Biochemist: The target is an AsnC family protein from Roseobacteraceae, and the starting design is an antibody Fv with a heavy chain (HC) and a light chain (LC), each numbered sequentially.
Target sequence: MTCLFVQIRCRPGTAYAVADQIGLREIHSELYSTSGEYDLLLKLYVPEGQDIGRYINENLLDIDGIERTYTTQTYKAF
Starting design: VH: QVQLVQSGAEVKKPGASVKVSCKASGYTYKYSNIHWVRQAPGQGLEWMGEIKLNLDTENYNEKFNTRVTMTRDTSTSTVYMELSSLRSEDTAVYYCVLRELPSTGELEEYWGQGTTVTVSS VL: DIQLTQSPSFLSASVGDRVTITCSASTSIFRLEWYQQKPGKAPKLLIYTASNLQSGVPSRFSGSGSGTEFTLTISSLQPEDFATYYCHQRLNILPTFGQGTKLEIK

The predicted pose of the binder on its target:
Amino acid sequence: MTCLFVQIRCRPGTAYAVADQIGLREIHSELYSTSGEYDLLLKLYVPEGQDIGRYINENLLDIDGIERTYTTQTYKAF
Amino acid sequence: QVQLVQSGAEVKKPGASVKVSCKASGYTYKYSNIHWVRQAPGQGLEWMGEIKLNLDTENYNEKFNTRVTMTRDTSTSTVYMELSSLRSEDTAVYYCVLRELPSTGELEEYWGQGTTVTVSS
Amino acid sequence: DIQLTQSPSFLSASVGDRVTITCSASTSIFRLEWYQQKPGKAPKLLIYTASNLQSGVPSRFSGSGSGTEFTLTISSLQPEDFATYYCHQRLNILPTFGQGTKLEIK
């Protein structure tokens, strides 16, 4: 499994609605509200060899309120 | 129509393992997940873990450490929960639970009938 | 871990009564579920996301609350509503259940 961290920027006032939709989809391992440039931090796992960009597009980006995402792929946990 | 059918009751000795099956039929939505929840006699509900069907990933309750494993056989539409190194406190009814989010956005949830596992010496 | 504490643990009431059960969370959450369980049966989801009524659940059931305090209300108790009720949370940390509230006929 490959672990991904996705930072999500939401339209003003929509962060909780976006978080609720992610929660209902149950695609996340962890989901947090954050300060700074992004509003949410999403941790999820994907199968090895998965096209990450396509995966995010198909499972996340159709949620109303998401303006931008920034995906960090991890390789090894220490 | 969604239907979850679990394997039958099991009696085990301490130190053994049990593997409970859950055959899930009739689900078709992208966001479908199987959870396992147990209930000891006279006690409340305890979440054990999940398998996310569209992601093919597992997430476990750390209380069980490495004692719990969840697997899937897509050819038979069956999910398995295996609990190893059984103890008397593992005596419980074990439920599989399907949660899915159809395109309508309304959560749907279905429970198996439960599988009684008794651990006695 | 997010601990959920229900109040009361036990409630005796009559058909037709209005019943309120509370669930307190050890930290702020915004998604809470309510379950009904009858003896010998699997739990049944009543309410998701604090206030959304599950399909097929009678309209006498309602949920409300936010932050750390949530309520389940039955506006007019029916004979079939005598059961144990659980609150449940599914945030980032381990999904947990409240200890349960047993509702019995008076």
């Amino acid at each position: 499994m490959t672990c991904l961290f996705v930072q999500i920027r939401c339209r003003p006032g929509t962060a909780y609605a976006v978080a609720d939709q992610i929660g209902l989809r149950e695609i996340h391992s962890e989901l947090y509200s954050t300060s700074g440039e992004y509003d949410l931090l999403l941790k999820l796992y994907v199968p090895e060899g998965q096209d990450i960009g396509r995966y995010i597009n198909e499972n996340l980006l159709d949620i109303d309120g998401i303006e931008r995402t920034y995906t960090t792929q991890t390789y090894k946990a220490f | 129509q969604v239907q979850l059918v679990q394997s039958g009751a099991e009696v085990k000795k301490p130190g053994a393992s049990v593997k409970v099956s859950c055959k899930a039929s009739g689900y078709t939505y992208k966001y479908s997940n199987i959870h396992w929840v147990r209930q000891a006699p006279g006690q409340g509900l305890e979440w054990m873990g999940e398998i996310k069907l569209n992601l093919d990933t597992e997430n476990y309750n750390e209380k069980f450490n490495t004692r719990v494993t969840m697997t899937r056989d897509t050819s038979t539409s069956t999910v398995y929960m295996e609990l190893s190194s059984l103890r008397s406190e593992d005596t419980a009814v074990y439920y599989c639970v399907l949660r899915e989010l159809p395109s309508t956005g309304e959560l749907e949830e279905y429970w198996g009938q439960g599988t009684t596992v008794t651990v006695s010496s | 871990d997010i601990q959920l504490t229900q109040s009361p643990s036990f409630l005796s009431a009559s058909v037709g009564d209005r019943v309120t059960i509370t669930c307190s969370a050890s930290t702020s959450i915004f998604r809470l579920e309510w379950y009904q369980q009858k003896p010998g049966k699997a739990p049944k989801l009543l309410i998701y996301t604090a206030s959304n009524l599950q399909s097929g659940v009678p309209s006498r059931f309602s949920g409300s609350g936010s932050g750390t305090e949530f309520t389940l209300t039955i506006s007019s108790l029916q004979p079939e509503d005598f059961a144990t009720y659980y609150c449940h949370q599914r945030l980032n940390i381990l999904p947990t259940f409240g200890q349960g509230t047993k509702l019995e006929i008076k």
All structures and binding effects we discuss are computed predictions; none has been measured.

Biochemist: I'm planning to introduce three substitutions in one trial: alanine in place of HC Leu101, leucine in place of LC Phe30 and phenylalanine in place of LC Asn92. What happens to binding?

Structural biologist: Predicted binding decreases, so the starting design remains the best design so far. In it, HC Leu101 in CDR-H3 sits against target Leu24 and Arg25, and LC Phe30 in CDR-L1 covers target Ala19. LC Asn92 in CDR-L3 touches target Glu30 and Tyr32 and hydrogen-bonds to the backbone of Leu31. The variant's interface isn't modelled confidently, so its new contacts are unknown. Alanine probably fills less of the space beside Leu24, and phenylalanine can't replace asparagine's side-chain hydrogen bond, but the shares can't be separated.

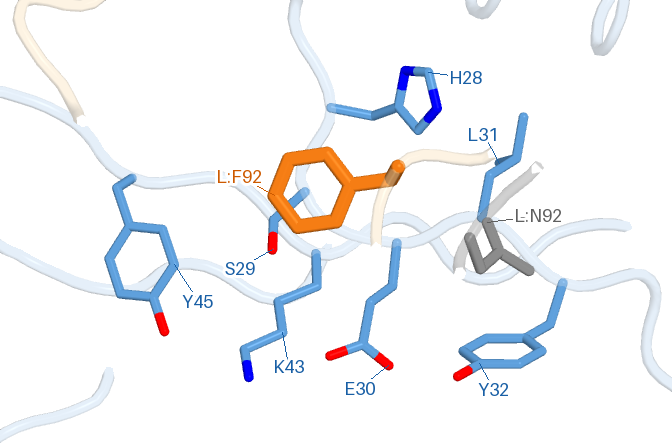
LC phenylalanine in place of Asn92, laid onto the earlier pose, with the old side chain gray, the new one orange and target residues including Glu30, Leu31 and Tyr32 blue. Only one of the repeated predictions is pictured each time, with dashes for its possible hydrogen bonds; a bond that most other predictions lack is treated as absent in the text.

Biochemist: What does this trio do to binding: valine in place of HC Asn33, glycine in place of HC Leu55 and aspartate in place of LC Asn92?

Structural biologist: It weakens predicted binding by a large margin, and the best design so far stands. HC Asn33 in CDR-H1 hydrogen-bonds to target Glu26, and HC Leu55 in CDR-H2 rests on target Ile27 and Tyr55. Again there is no reliable pose for the variant. A likely reason is lost chemistry: valine has no polar group to offer Glu26, and glycine has no side chain to cover Ile27. Aspartate also places a negative charge near target Glu30.

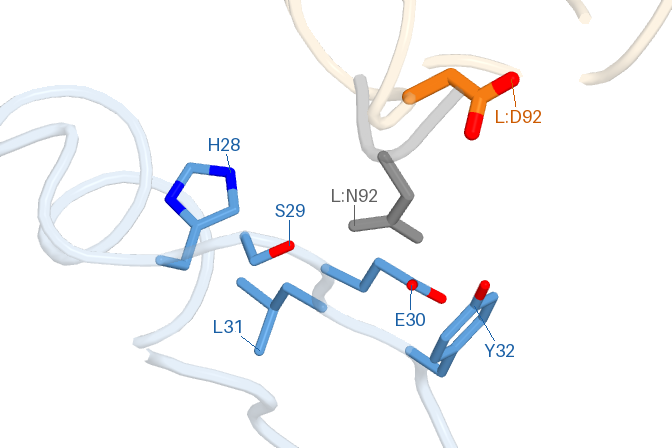
LC aspartate in place of Asn92, laid onto the earlier pose, near target Glu30, Leu31 and Tyr32.

Biochemist: How's binding affected by arginine in place of HC Tyr31, aspartate in place of HC Leu107 and histidine in place of LC Phe30?

Structural biologist: Negatively, and the predicted loss is large; nothing is carried forward. HC Tyr31, in CDR-H1, lies against target Arg25 and Ile27 and hydrogen-bonds to Arg25 and the backbone of Asn59. HC Leu107, in CDR-H3, only grazes target Leu24. The variant's contacts can't be read with confidence, but arginine at 31 would probably set one positive charge against another at target Arg25.

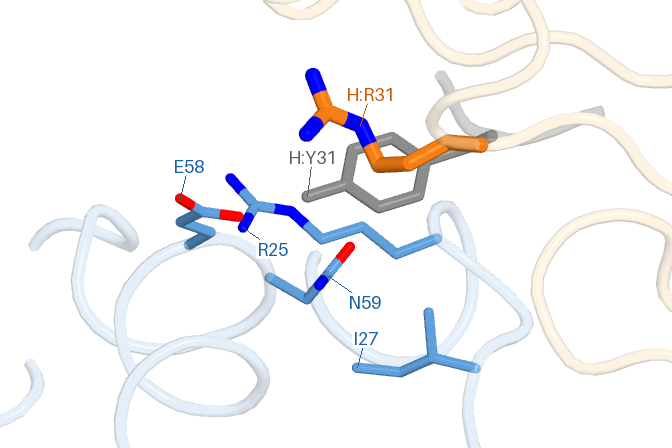
HC arginine in place of Tyr31, with target Arg25, Ile27, Glu58 and Asn59.

Biochemist: I'm planning to introduce valine in place of HC Leu101 and aspartate in place of HC Glu109. What happens to binding?

Structural biologist: Predicted binding decreases, and the best design so far is unchanged. HC Glu109 has no steady contact with the target, whereas HC Leu101 touches Leu24 and Arg25, so the shorter valine is the likelier culprit. That remains an inference, because the two changes come together and the variant's pose is uncertain.

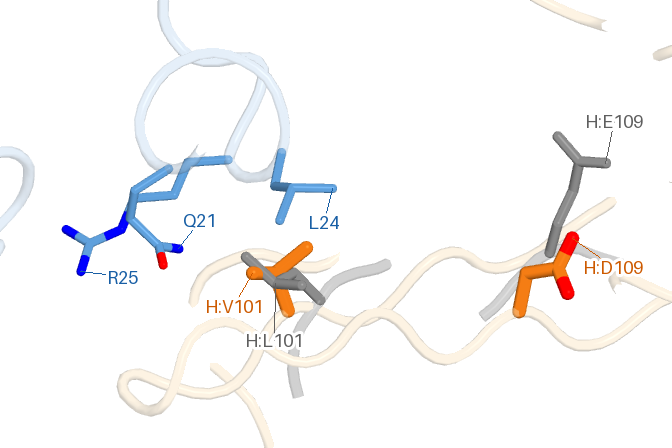
HC valine in place of Leu101 and aspartate in place of Glu109, near target Gln21, Leu24 and Arg25.

Biochemist: What does arginine in place of HC Lys52, together with leucine in place of LC Arg31, do to binding?

Structural biologist: It strengthens predicted binding by a large margin, and both substitutions enter the best design so far. In CDR-H2, HC Lys52 hydrogen-bonds to the backbone of target Glu26 and His28; HC Arg52 keeps those bonds, adds one to the backbone of Ile27 and also lies against Ile27. In CDR-L1, LC Leu31 still covers target Asp20 and Gly23, as the arginine did. Arginine's larger polar group plausibly explains the extra bonding, though the trial can't divide the credit.

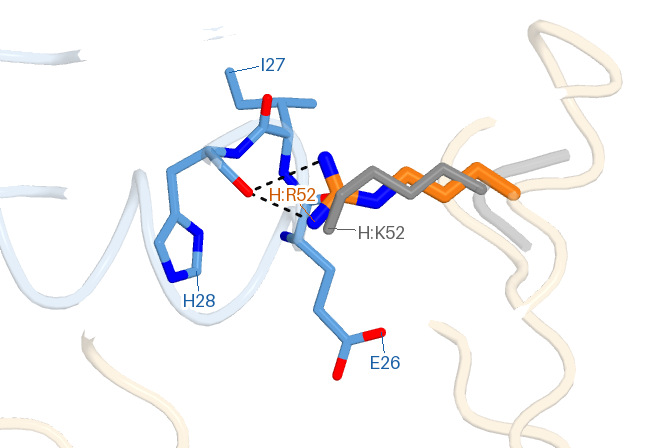
HC arginine in place of Lys52, with target Glu26, Ile27 and His28.

Biochemist: How's binding affected by lysine in place of HC Arg99, glutamine in place of HC Leu101 and tyrosine in place of LC Phe30?

Structural biologist: Negatively, with a large predicted loss, so none is kept. HC Arg99 in CDR-H3 forms a salt bridge with target Glu26 and lies along it. Lysine keeps the charge, so charge alone doesn't explain the result. Glutamine puts a polar group beside target Leu24, which may well hurt, but no confident pose exists to show it.

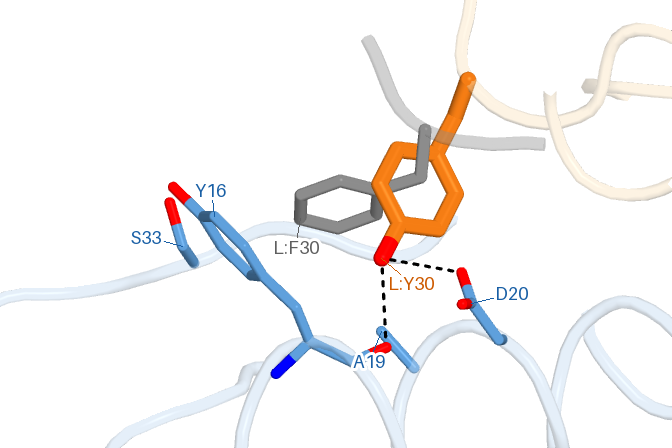
LC tyrosine in place of Phe30, with target Tyr16, Ala19, Asp20 and Ser33.

Biochemist: I'm planning to introduce phenylalanine in place of HC Tyr31, threonine in place of HC Glu58 and proline in place of HC Ser103. What happens to binding?

Structural biologist: Predicted binding increases, and all three join the best design so far. HC Phe31 gives up the tyrosine's hydrogen bonds to target Arg25 and Asn59 but keeps its contacts with Arg25, Ile27 and Asn59. Positions 58 and 103 make no steady target contact before or after. The ring's contacts may matter more than those hydrogen bonds, although the other two substitutions could contribute indirectly.

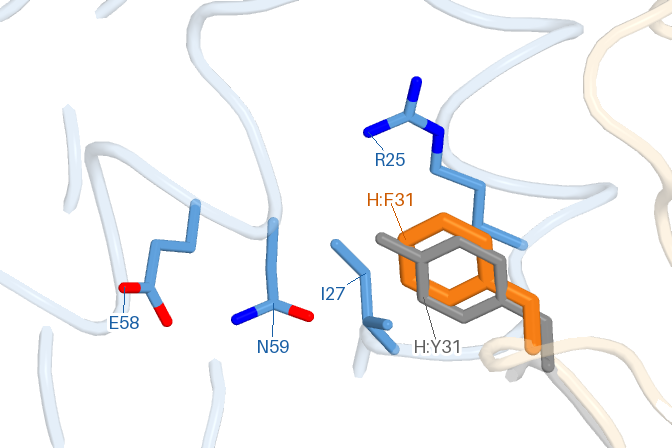
HC phenylalanine in place of Tyr31, with target Arg25, Ile27, Glu58 and Asn59.

Biochemist: What does this set do to binding: lysine in place of HC Arg52, isoleucine in place of HC Leu101 and tyrosine in place of LC Arg90?

Structural biologist: It weakens predicted binding, and the best design so far holds. HC Lys52 keeps only the hydrogen bond to the backbone of target Glu26, losing those to Ile27 and His28. HC Ile101 still meets target Leu24 but no longer Arg25. In CDR-L3, LC Tyr90 swaps a salt bridge with Glu26 for a hydrogen bond. Fewer polar contacts and a lost charge pair fit the decline, without showing which substitution costs most.

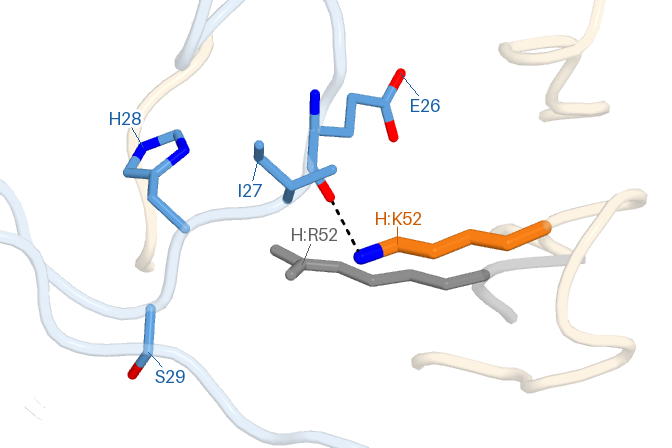
HC lysine in place of Arg52, with target Glu26, Ile27, His28 and Ser29.

Biochemist: How's binding affected by phenylalanine in place of HC Leu55, glutamate in place of LC Gln54 and asparagine in place of LC Ile93?

Structural biologist: Positively, by prediction, and all three are carried into the best design so far. HC Phe55 keeps the leucine's contacts with target Val46, Pro47 and Tyr55 and adds Met1. LC Asn93, in CDR-L3, hydrogen-bonds through its side chain to the backbone of target His28 and Ser29. LC position 54 has no steady target contact either way. A larger hydrophobic surface and new polar contacts plausibly help together.

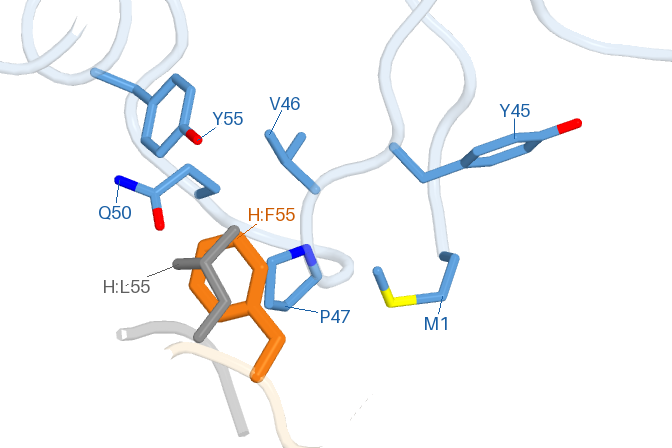
HC phenylalanine in place of Leu55, with target Met1, Tyr45, Val46, Pro47, Gln50 and Tyr55.

Biochemist: I'm planning to introduce tryptophan in place of HC Arg52 and tryptophan in place of HC Thr57. What happens to binding?

Structural biologist: Predicted binding decreases greatly, so neither is kept. HC Arg52 hydrogen-bonds to the backbone of target Glu26 and His28, while HC Thr57, also in CDR-H2, touches target Met1. Tryptophan can't reproduce arginine's charge or its several hydrogen bonds, which probably matters, but the variant's pose is too uncertain to confirm this or to judge position 57.

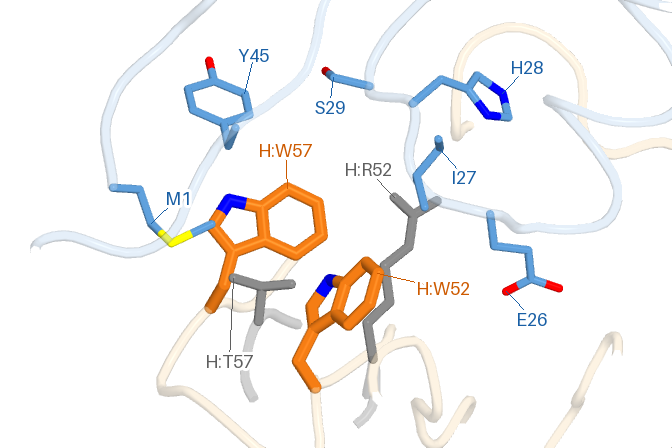
HC tryptophan in place of Arg52 and of Thr57, with target Met1, Glu26, Ile27, His28, Ser29 and Tyr45.

Biochemist: What does asparagine in place of HC Phe31, with aspartate in place of LC Leu31, do to binding?

Structural biologist: It weakens predicted binding by a wide margin, leaving the best design so far in place. HC Phe31 covers target Arg25, Ile27 and Asn59; LC Leu31 covers target Asp20, Gly23 and Leu24. Both replacements are smaller or more polar, and LC Asp31 would probably face like charge at target Asp20. No dependable pose shows where either side chain goes.

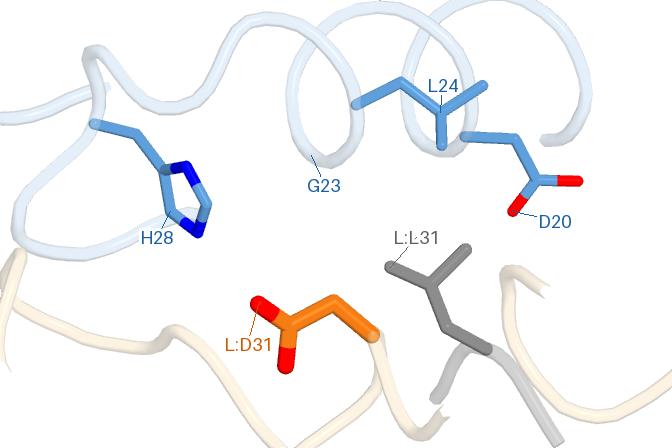
LC aspartate in place of Leu31, with target Asp20, Gly23, Leu24 and His28.

Biochemist: How's binding affected by lysine in place of HC Gly105, leucine in place of LC Tyr48 and lysine in place of LC Arg90?

Structural biologist: Negatively, and the predicted loss is large, so the best design so far remains. HC Gly105 in CDR-H3 makes a hydrogen bond from its backbone to target Gln21; HC Lys105 instead sits near target Arg25, positive against positive. LC Leu48, in the framework, loses the tyrosine's contact with target Leu24. LC Lys90 keeps the salt bridge with Glu26. The charge clash is a plausible cause, but not an isolated one.

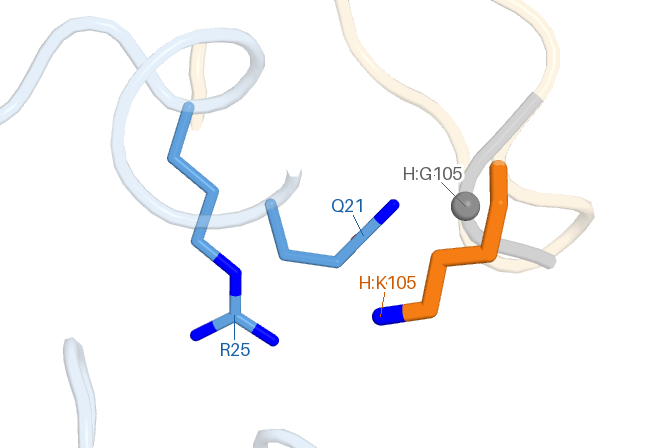
HC lysine in place of Gly105, with target Gln21 and Arg25.

Biochemist: I'm planning to introduce tyrosine in place of HC Phe55 and glycine in place of HC Arg99. What happens to binding?

Structural biologist: Predicted binding decreases greatly, and neither substitution is retained. HC Tyr55 gains a hydrogen bond to target Asn59 and contacts with Gln50 and Asn59, but leaves Met1 and Val46. HC Gly99 touches nothing steadily, so the salt bridge with target Glu26 disappears. Losing that charge pair is a likely major cost, though tyrosine's share is unknown.

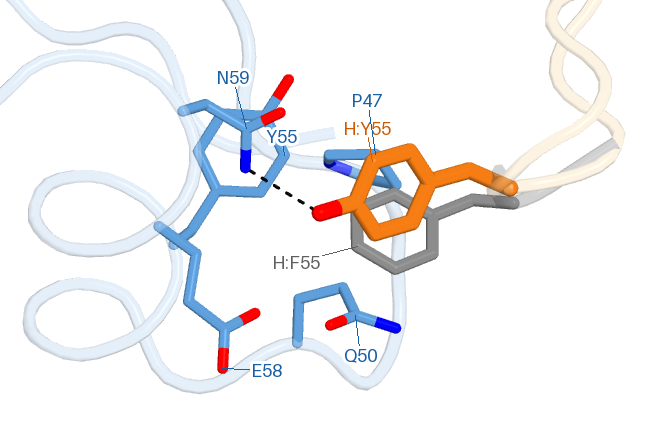
HC tyrosine in place of Phe55, with the old binder laid onto the new pose, near target Pro47, Gln50, Tyr55, Glu58 and Asn59.

Biochemist: What does this group do to binding: tyrosine in place of HC Phe31, lysine in place of HC Arg52 and threonine in place of LC Arg90?

Structural biologist: It weakens predicted binding by a large margin, and the best design so far stays put. HC Tyr31 regains hydrogen bonds to target Arg25 and Asn59. Against that, HC Lys52 loses the bond to the backbone of His28, and LC Thr90 loses the salt bridge with Glu26, keeping only a hydrogen bond from its own backbone to His28. The missing positive charge opposite Glu26 probably contributes.

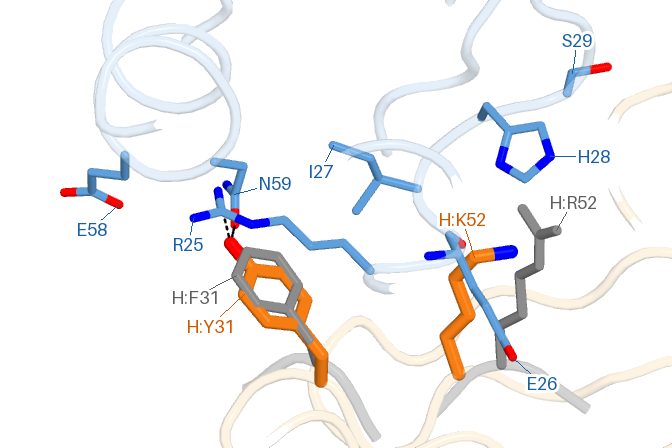
HC tyrosine in place of Phe31 and lysine in place of Arg52, with target Arg25, Glu26, Ile27, His28, Ser29, Glu58 and Asn59.

Biochemist: How's binding affected by tyrosine in place of LC Phe30 and valine in place of LC Leu31?

Structural biologist: Negatively, by a large predicted margin, so both are dropped. LC Phe30 covers target Ala19, Asp20 and Gly23. LC Tyr30 turns to Tyr16 and Ala19 and gains hydrogen bonds to Asp20 and the backbone of Tyr16. LC Val31 merely brushes Asp20, losing Gly23 and Leu24. The smaller side chain's poorer coverage is a reasonable explanation, and the added hydrogen bonds evidently don't compensate.

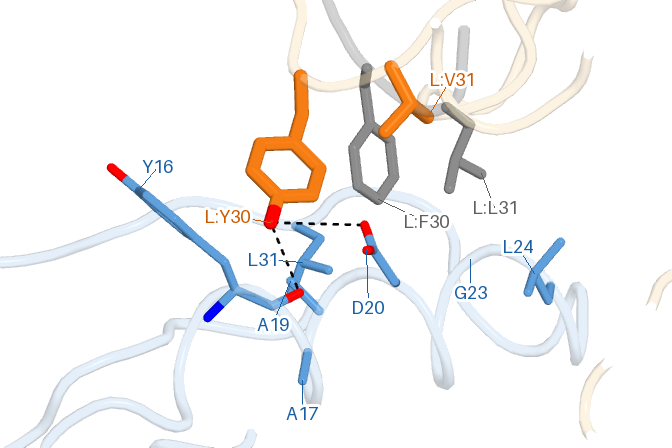
LC tyrosine in place of Phe30 and valine in place of Leu31, with target Tyr16, Ala17, Ala19, Asp20, Gly23, Leu24 and Leu31.

Biochemist: I'm planning to introduce arginine in place of LC Phe30 and glycine in place of LC Leu31. What happens to binding?

Structural biologist: Predicted binding decreases greatly, and the best design so far is unaltered. LC Arg30 forms a salt bridge with target Asp20 and touches Tyr16, but loses Ala19 and Gly23. LC Gly31 has almost no contact left, and the whole pose shifts. The new charge pair seems not to repay the lost hydrophobic cover, though the shift blurs any finer reading.

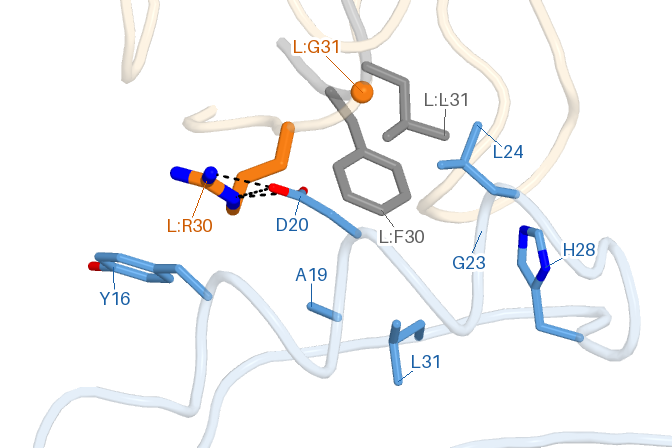
LC arginine in place of Phe30 and glycine in place of Leu31, with target Tyr16, Ala19, Asp20, Gly23, Leu24, His28 and Leu31.

Biochemist: What does this combination do to binding: tyrosine in place of HC Phe31, serine in place of HC Thr104 and isoleucine in place of LC Asn93?

Structural biologist: It weakens predicted binding, and none of it is adopted. HC Tyr31 keeps the ring's contacts and adds hydrogen bonds to target Arg25 and Asn59. HC position 104 has no steady target contact in either form. LC Ile93 loses the side-chain hydrogen bonds to the backbone of His28 and Ser29, a plausible cost because isoleucine is nonpolar. Tyrosine's own effect isn't isolated.

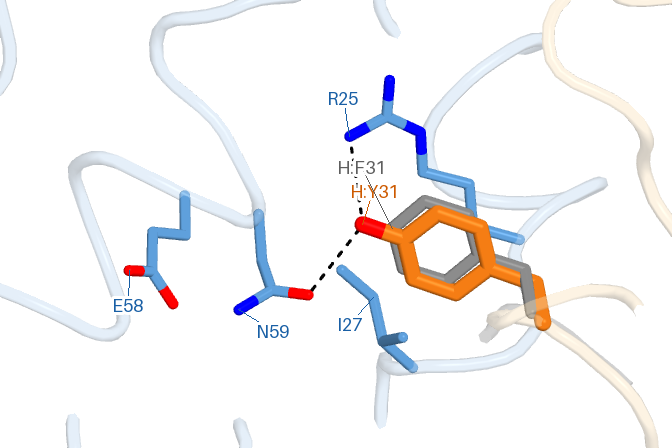
HC tyrosine in place of Phe31, with target Arg25, Ile27, Glu58 and Asn59.

Biochemist: How's binding affected by threonine in place of HC Arg52, serine in place of HC Leu101 and alanine in place of LC Leu31?

Structural biologist: Negatively, with a large predicted loss, so the best design so far is kept. All three replacements are smaller, at positions that together touch target Asp20, Gly23, Leu24, Arg25, Glu26 and His28. Lost reach and hydrophobic cover probably explain much of it, but the pose is unreliable and the shares can't be split.

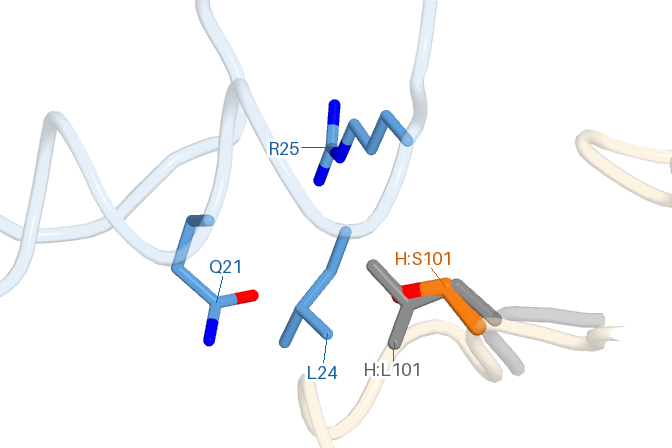
HC serine in place of Leu101, with target Gln21, Leu24 and Arg25.

Biochemist: Which design finishes as the overall best, and what does this target want from a binder?

Structural biologist: The overall best is the design with HC Phe31, Arg52, Phe55, Thr58 and Pro103, and LC Leu31, Glu54 and Asn93. Its predicted binding is far better than the start's.
Final design: VH: QVQLVQSGAEVKKPGASVKVSCKASGYTYKFSNIHWVRQAPGQGLEWMGEIRLNFDTTNYNEKFNTRVTMTRDTSTSTVYMELSSLRSEDTAVYYCVLRELPPTGELEEYWGQGTTVTVSS VL: DIQLTQSPSFLSASVGDRVTITCSASTSIFLLEWYQQKPGKAPKLLIYTASNLESGVPSRFSGSGSGTEFTLTISSLQPEDFATYYCHQRLNNLPTFGQGTKLEIK

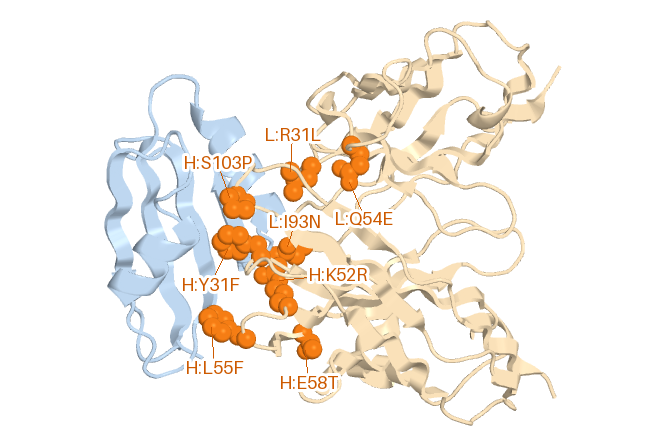
The whole final complex, with the target pale blue, the binder pale orange and the side chains that differ from the start shown as orange spheres.

Structural biologist: The predictions favor positive charge around target Glu26: arginine at HC 99 and LC 90, with HC Arg52 reaching the nearby backbone. Lysine, tried at all three, never appears in a winning trial, though always in company. HC Asn33 and His35 add hydrogen bonds to Glu26.

Around that center, the predictions favor hydrophobic side chains of the right size. Leucine suits HC 101, against target Leu24 and Arg25; every replacement tried there, from serine to isoleucine, falls in a losing trial. Phenylalanine suits LC 30 and leucine LC 31, over target Ala19, Asp20, Gly23 and Leu24. Phenylalanine also looks best at HC 31, over Arg25 and Ile27, and at HC 55, over Met1, Val46 and Pro47. Tyrosine does worse in company at both, so its hydroxyl's cost remains uncertain. At LC 93, asparagine is favored for its bonds to the backbone of His28 and Ser29.

What to avoid, by the same predictions, is trimming those hydrophobic side chains, adding positive charge beside target Arg25 or negative charge beside Asp20, and giving up the arginines facing Glu26. An extra hydrogen bond doesn't reliably repay lost coverage. Most substitutions were tried together, so these are leanings for each position, not proofs.